Biochemist: The target is the molybdopterin synthase sulfur carrier subunit, with this sequence: MQVTVLYFGVLKDMVGHRSSEMDLPEGLSVAGLVERHAAQLGSSGEFWDSIAVAVNQQYAKAEDVLHDGDEIALLPPVSGGLR

The starting minibinder reads: SEKERLRNEIIKFFIQYERRYGNVSKAQKKRLEDFVEKLKKEGYDQEQVDALQKELEEVPDGEEVDLSAFVNFLLRLSDKIAAEEFEDFKKALQ

Computed backbone of the complex, before any changes:
Amino acid sequence: MQVTVLYFGVLKDMVGHRSSEMDLPEGLSVAGLVERHAAQLGSSGEFWDSIAVAVNQQYAKAEDVLHDGDEIALLPPVSGGLR
Amino acid sequence: SEKERLRNEIIKFFIQYERRYGNVSKAQKKRLEDFVEKLKKEGYDQEQVDALQKELEEVPDGEEVDLSAFVNFLLRLSDKIAAEEFEDFKKALQ
Repeated sequence: MQVTVLYFGVLKDMVGHRSSEMDLPEGLSVAGLVERHAAQLGSSGEFWDSIAVAVNQQYAKAEDVLHDGDEIALLPPVSGGLR
Repeated sequence: SEKERLRNEIIKFFIQYERRYGNVSKAQKKRLEDFVEKLKKEGYDQEQVDALQKELEEVPDGEEVDLSAFVNFLLRLSDKIAAEEFEDFKKALQ
């Protein structure tokens, strides 16, 4: 399935883009999408646990399943807590 | 539920705002600074509020402010408090 991911805040800098089109396995969850980004981009588990996710402009839960054509926004916490 | 409805309203506002506008004006930035000062007086988590304040202070006027950090902060509040703070956030951006 193909989805569009929107990056905000520090994620724009980490990824280098404001958005990406991604090919994902059918039935991948929101948690699965976040785990893929964590594996590729690194940083702490606490950072990734703090990201809010929206699917098609609605707040999404970790267990929610993604579908073809979905638009997923990743909303990171404030970046000023870097130590 | 009311919590889910509020969270969806916050997210919808943010995404629609980002699509239409982009940067915040000098006046909007000033009102966001006032909003953060209100949060400090109300005793919200000090580290989170200080980080929001630093975000505003480090961005030159007319440049992009990380509004997603404000949205993430609002989404973590309880329903009643988040509704009040969301209205103030929207007013700051008007």

Structural biologist: The structures and effects on binding discussed here are all computed, and none has been checked by experiment.

Biochemist: What does the first step, R7F+L75R, do to the binder?

Structural biologist: It is predicted to impair binding severely. Binder R7 in helix 1 and L75 in helix 4 both rest against target Y59, but the variant has no reliable modeled placement. Putting a charge where leucine meets the ring may be costly, though the swaps can't be judged separately. The starting design remains the incumbent, the best so far and the base for the next step.

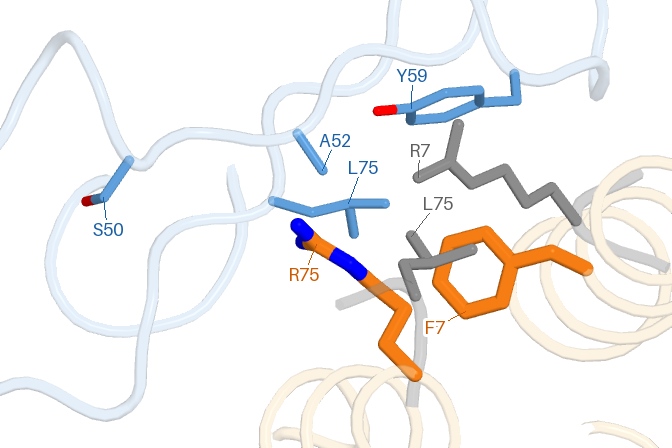
Binder swaps R7F+L75R, with old side chains in gray, new ones in orange, and target S50, A52, Y59 and L75 in blue. Here and below, any dashes link polar atoms that lie close in one sampled model; only those that persist from model to model count as bonds in the text.

Biochemist: How about N72Y, in helix 4?

Structural biologist: That is computed to be unfavorable. The asparagine hydrogen-bonds to the backbone of target S50 and L75 and lies against P76 and P77. Tyrosine keeps only the S50 bond and the P77 contact. Helix 1 trades contacts too, with binder I11 losing target A54 and Q57 while binder Q16 gains a bond to Q57. The ring may be too bulky for a place so near the target's backbone.

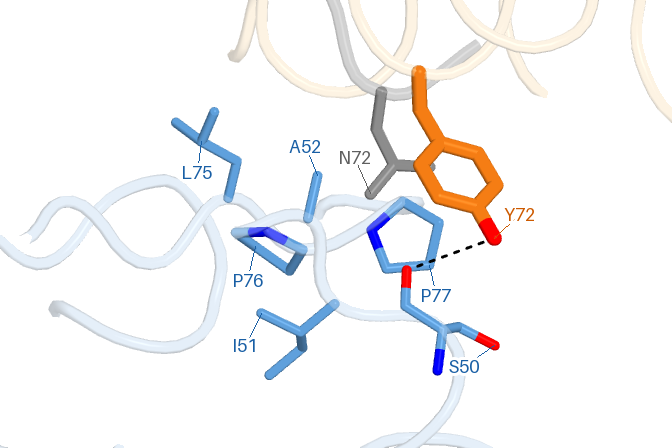
Binder N72Y beside target S50, L75, P76 and P77.

Biochemist: And N8V, in helix 1?

Structural biologist: The predicted effect is strongly negative. Binder N8 leans on target Q58 and hydrogen-bonds to the backbone of Y59. Valine's side chain cannot make that bond, which is a plausible cause, but the variant's position is too uncertain to describe new contacts.

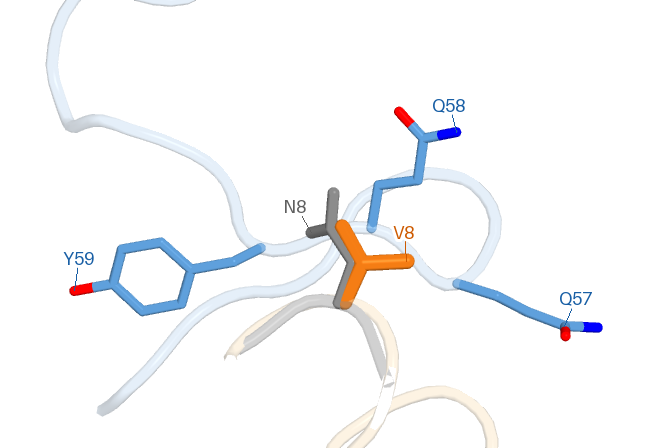
Binder N8V, laid onto the earlier design's pose, with target Q57, Q58 and Y59.

Biochemist: What comes of R7Q+A69T?

Structural biologist: The pair is predicted to improve binding, and this design becomes the incumbent. Binder Q7 stays against target Y59, as arginine does. In helix 4, alanine reaches only target V78, while threonine also meets P77, and binder N72 gains a hydrogen bond to the backbone of target P76. A closer fit along that loop could explain the gain, but neither swap is isolated.

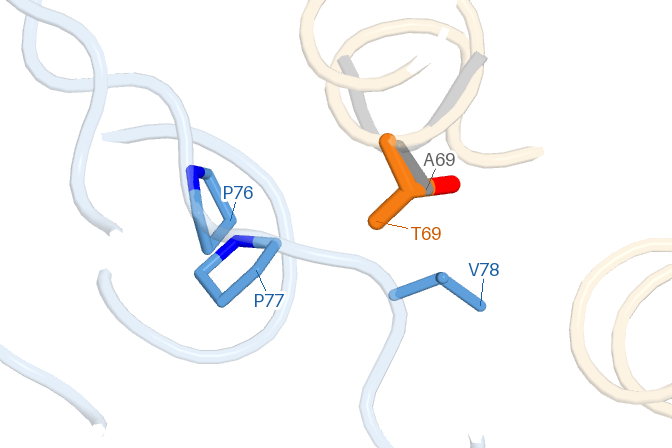
Binder A69T with target P76, P77 and V78.

Biochemist: With those carried forward, what about R19N+D66G?

Structural biologist: It is computed to be highly unfavorable. Binder R19 in helix 1 forms a salt bridge with target E71, whereas asparagine only grazes target R18. Binder loop residue D66 brushes target G9 and V10, and glycine instead bonds through its backbone to target S79. Binder L52 and S68 also lose target V78 and F8, respectively. The missing charge pair, a floppier loop, or both could be responsible.

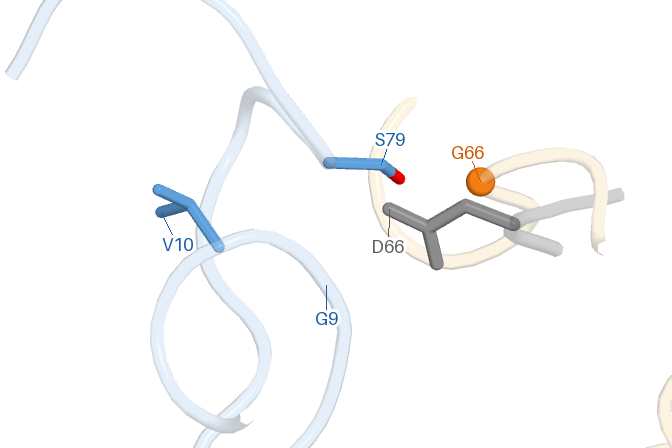
Binder D66G near target G9, V10 and S79.

Biochemist: How does T69E fare?

Structural biologist: It is predicted to impair binding greatly. Threonine sits against target P77 and V78, which glutamate hardly reaches. Binder N72 loses its bond to target S50, and binder L75 loses target Y59. A long, charged side chain seems poorly matched to this nonpolar stretch of loop.

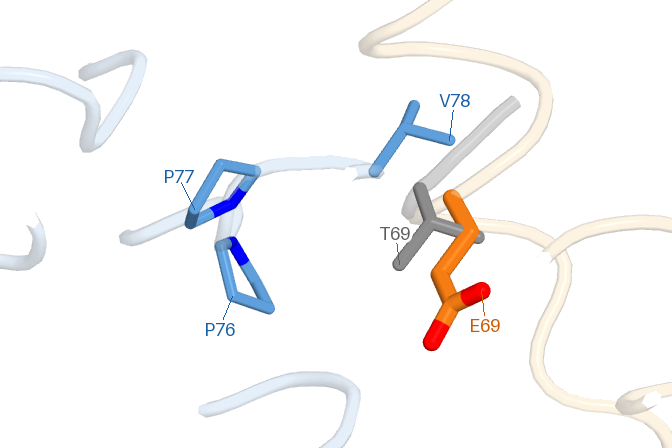
Binder T69E alongside target P76, P77 and V78.

Biochemist: What does D66N do?

Structural biologist: Its predicted effect is negative. Where aspartate only skims target G9 and V10, asparagine settles against G9 and hydrogen-bonds to the backbone of V78. However, binder A51 loses target V78 and G80, and binder S68 loses target F8. The local gain may come at the expense of the wider fit.

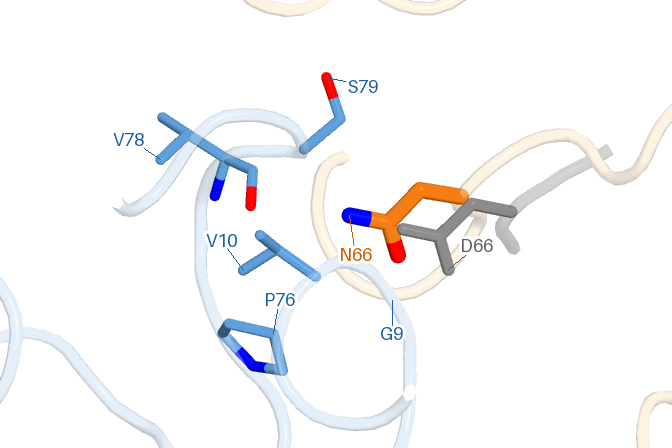
Binder D66N with target G9, V10, P76, V78 and S79.

Biochemist: And N8S?

Structural biologist: The swap is computed to be unfavorable. Serine preserves both the contact with target Q58 and the bond to the Y59 backbone, and even adds a hydrogen bond to Q58. The only loss is between binder A51 and target G80, so the contacts don't readily explain the result.

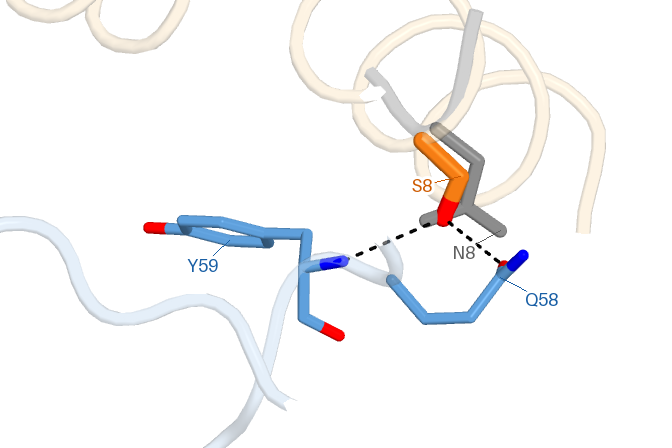
Binder N8S next to target Q58 and Y59.

Biochemist: What about E18L, farther along helix 1?

Structural biologist: The predicted effect is large and negative. Glutamate and leucine both lie against target F8, and no other contact changes, leaving the cause unclear. An aromatic neighbor is no guarantee that a more hydrophobic side chain will help.

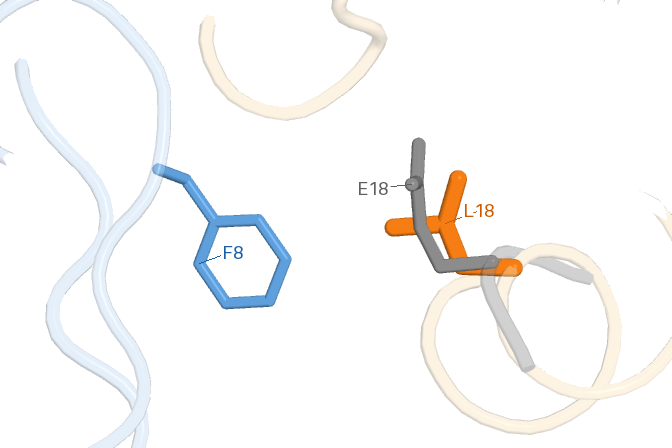
Binder E18L beside target F8.

Biochemist: And E18A at the same position?

Structural biologist: It is predicted to impair binding, though by less than leucine. The short alanine all but loses target F8. Since leucine keeps that contact and fares worse, packing alone can't account for both results. Glutamate's charge or polarity may matter here.

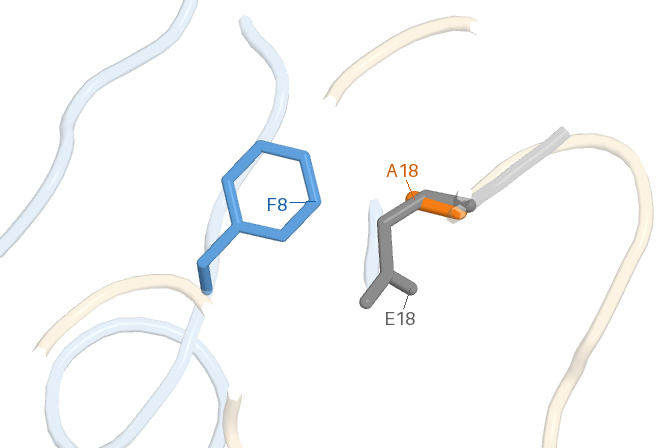
Binder E18A with target F8.

Biochemist: What happens with F14L, also in helix 1?

Structural biologist: That is computed to be unfavorable. Leucine still meets target F8 and L75, and binder K12 picks up target Q57. Phenylalanine's broad ring probably covers this hydrophobic patch on the target's strands more fully than leucine can.

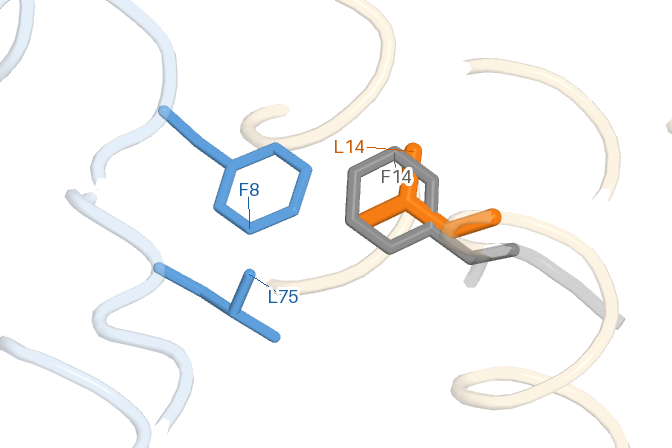
Binder F14L with target F8 and L75.

Biochemist: How does N8T turn out?

Structural biologist: It is predicted to impair binding sharply. Threonine stays against target Q58 but loses the bond to the Y59 backbone. Serine keeps that bond and suffers less than threonine or valine, which both branch close to the main chain. That suggests the bond matters and that such branching fits poorly in this part of the helix.

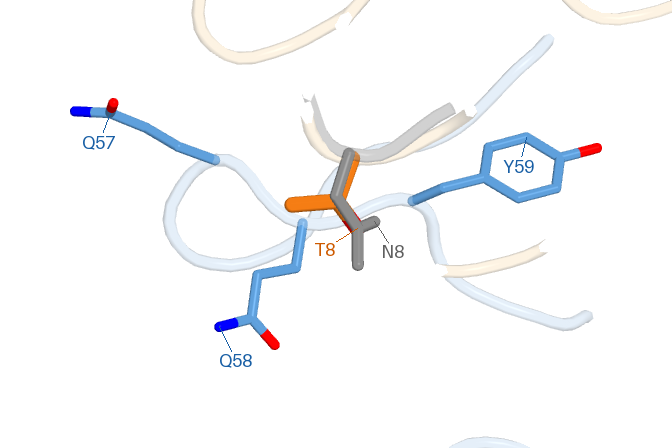
Binder N8T near target Q57, Q58 and Y59.

Biochemist: What about I15L, in the same helix?

Structural biologist: Its predicted effect is positive, so it joins R7Q+A69T in the incumbent. Isoleucine contacts target Q57, and leucine keeps that while also reaching target F8. The two residues are equal in size, so moving the branch outward may let the side chain fit better against the ring.

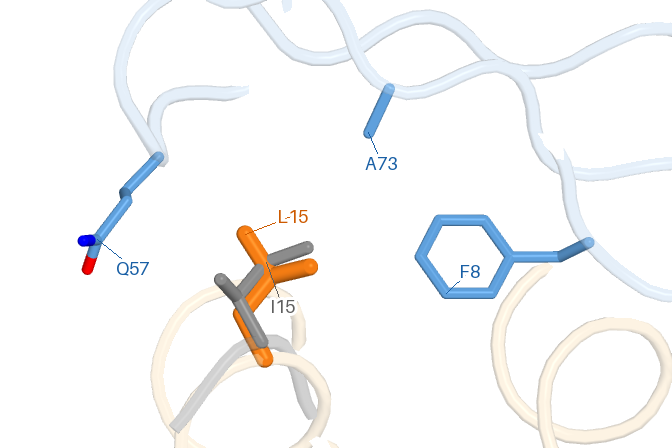
Binder I15L with target F8, Q57 and A73.

Biochemist: From there, what does Q48E+T69V do?

Structural biologist: The pair is computed to be unfavorable. In the incumbent, binder Q48 in helix 3 touches target V78, and binder T69 spans target P76, P77 and V78. Glutamate finds no lasting contact, valine retains only V78, and binder R76 loses its bond to the backbone of target S50. Valine resembles threonine in shape, so the hydroxyl may matter, but the new charge could also be at fault.

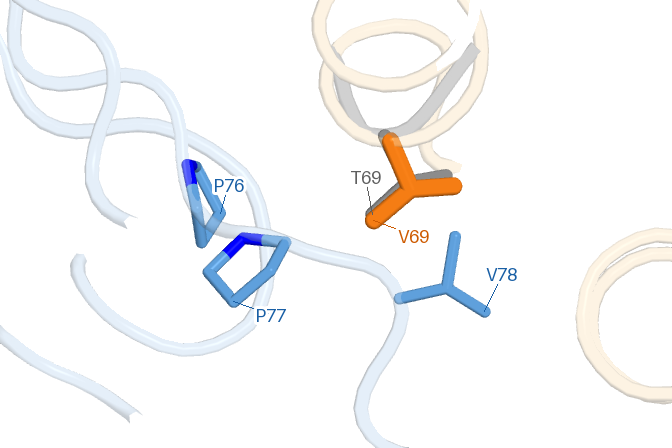
Binder T69V beside target P76, P77 and V78.

Biochemist: And L6I+E37K?

Structural biologist: The predicted effect is roughly neutral, and the incumbent stays. Binder positions 6 in helix 1 and 37 in helix 2 have no persistent contact with the target before or after, which may be why even a charge reversal makes little difference.

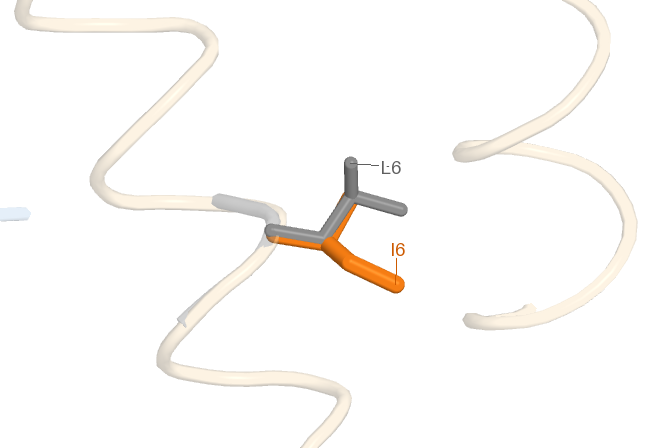
Binder L6I, with no target residue close enough to be drawn.

Biochemist: How does L15I+T69A compare?

Structural biologist: It is predicted to impair binding substantially. Both swaps restore starting residues. Isoleucine here touches target F8 and Q57 just as leucine does, so merely reaching F8 doesn't explain leucine's earlier advantage. Alanine keeps target V78 but gives up P76 and P77, and a salt bridge gained between binder E64 and target R18 doesn't compensate. Both reversals may contribute.

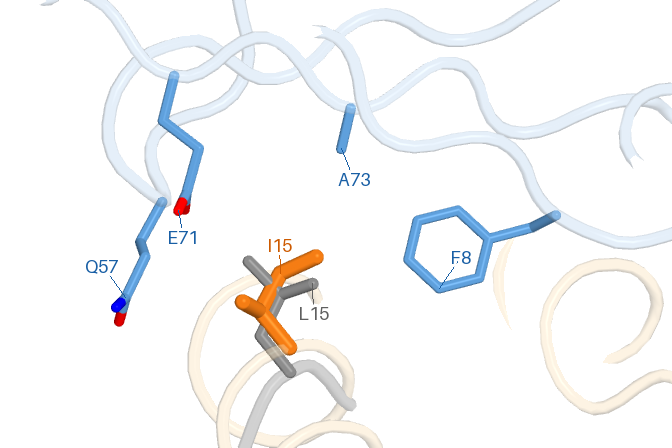
Binder L15I with target F8, Q57, E71 and A73.

Biochemist: What about S68E+N72S, in helix 4?

Structural biologist: That is computed to be very unfavorable. Binder S68 sits against target F8, while N72 bonds to the backbone of target S50, L75 and P76. The variant can't be placed on the target with confidence. Serine may be too short to bridge those backbone groups, or glutamate may crowd the ring with a charge.

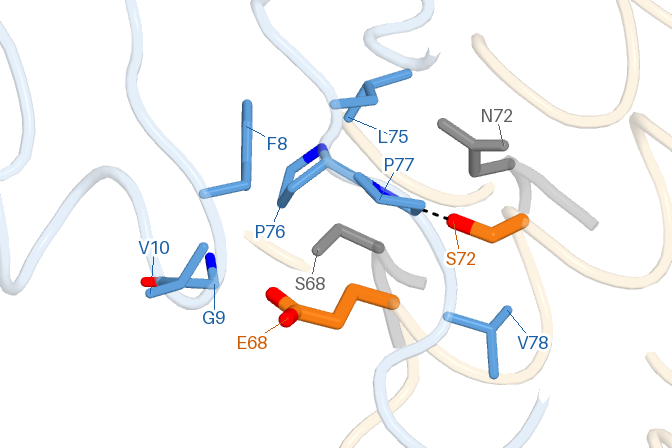
Binder S68E+N72S near target F8, L75, P76, P77 and V78.

Biochemist: What comes of F14L+T69V?

Structural biologist: The predicted effect is strongly negative. Leucine makes only glancing contact with target F8 and L75, and valine holds V78 without the prolines. Binder E64 gains a salt bridge to target R18, and binder D66 a bond to the backbone of target G9. Loosening the packing of both helices plausibly outweighs those additions from the loop.

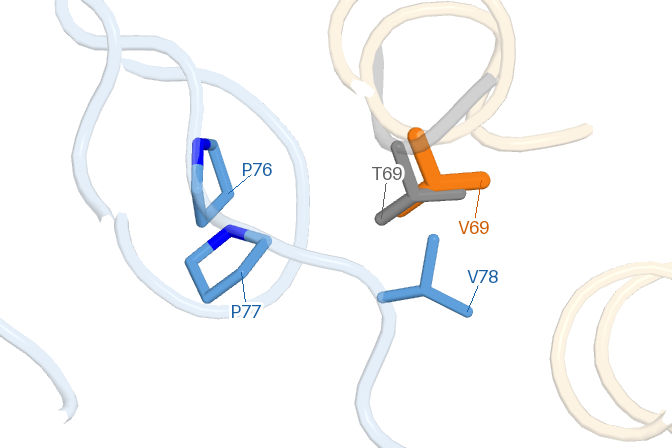
Binder T69V with target P76, P77 and V78.

Biochemist: And D66T?

Structural biologist: It is predicted to impair binding. Threonine makes fuller contact with target G9 than aspartate does, but binder E4 loses its salt bridge to target K61, and binder N72 its bond to target P76. As with asparagine, closer contact from this loop position seems to disturb the interface elsewhere.

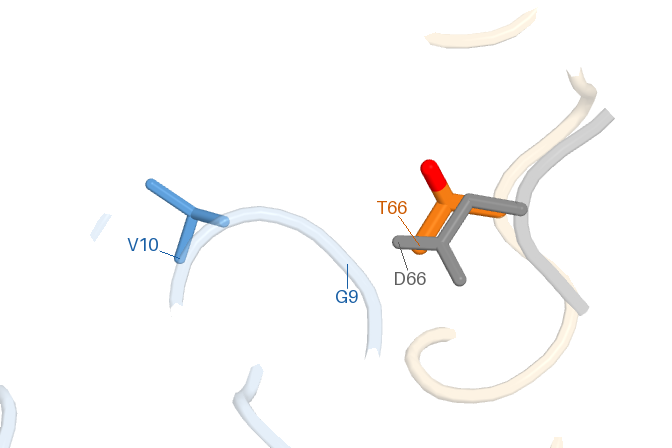
Binder D66T near target G9 and V10.

Biochemist: Which design comes out best overall?

Structural biologist: The one carrying R7Q+I15L+A69T. It is computed to be far more favorable than the start, and its interface is modeled with confidence. Its sequence is: SEKERLQNEIIKFFLQYERRYGNVSKAQKKRLEDFVEKLKKEGYDQEQVDALQKELEEVPDGEEVDLSTFVNFLLRLSDKIAAEEFEDFKKALQ

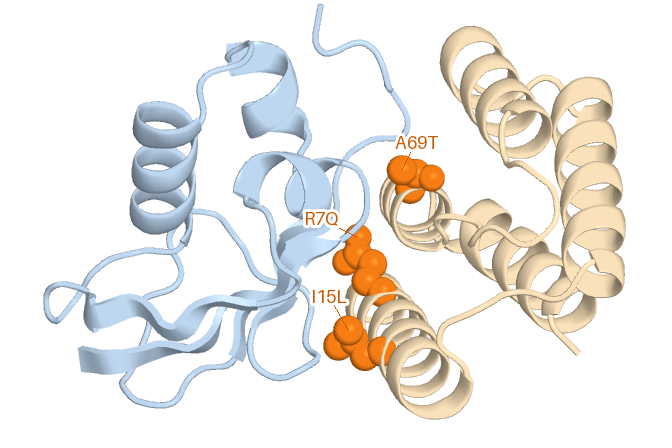
The whole final complex, with the target in pale blue, the binder in pale orange and the side chains of R7Q+I15L+A69T as orange spheres.

Biochemist: So what does this target want from a binder?

Structural biologist: Along binder helix 1, the predictions favor well-fitted hydrophobic side chains: an aromatic F14 over target F8 and L75, and leucine at 15 against target F8 and Q57. Polar residues flank them. Asparagine at 8 bonds to the backbone of target Y59, and glutamate at 18 is preferred over leucine or alanine.

In binder helix 4, they favor compact polar residues along the target's P76 to V78 loop, with threonine at 69 for packing and asparagine at 72 for hydrogen bonds to the backbone. Binder Q7, I11 and L75 cover target Y59, helix 3 meets target V78, and binder E4 pairs with target K61, though no single swap tests those positions.

The predictions argue against valine or threonine at binder position 8, a negative charge at 69, a bulky ring at 72, and replacing the aspartate at 66. They favor preserving the contacts of the helices over adding new ones from the binder's loop.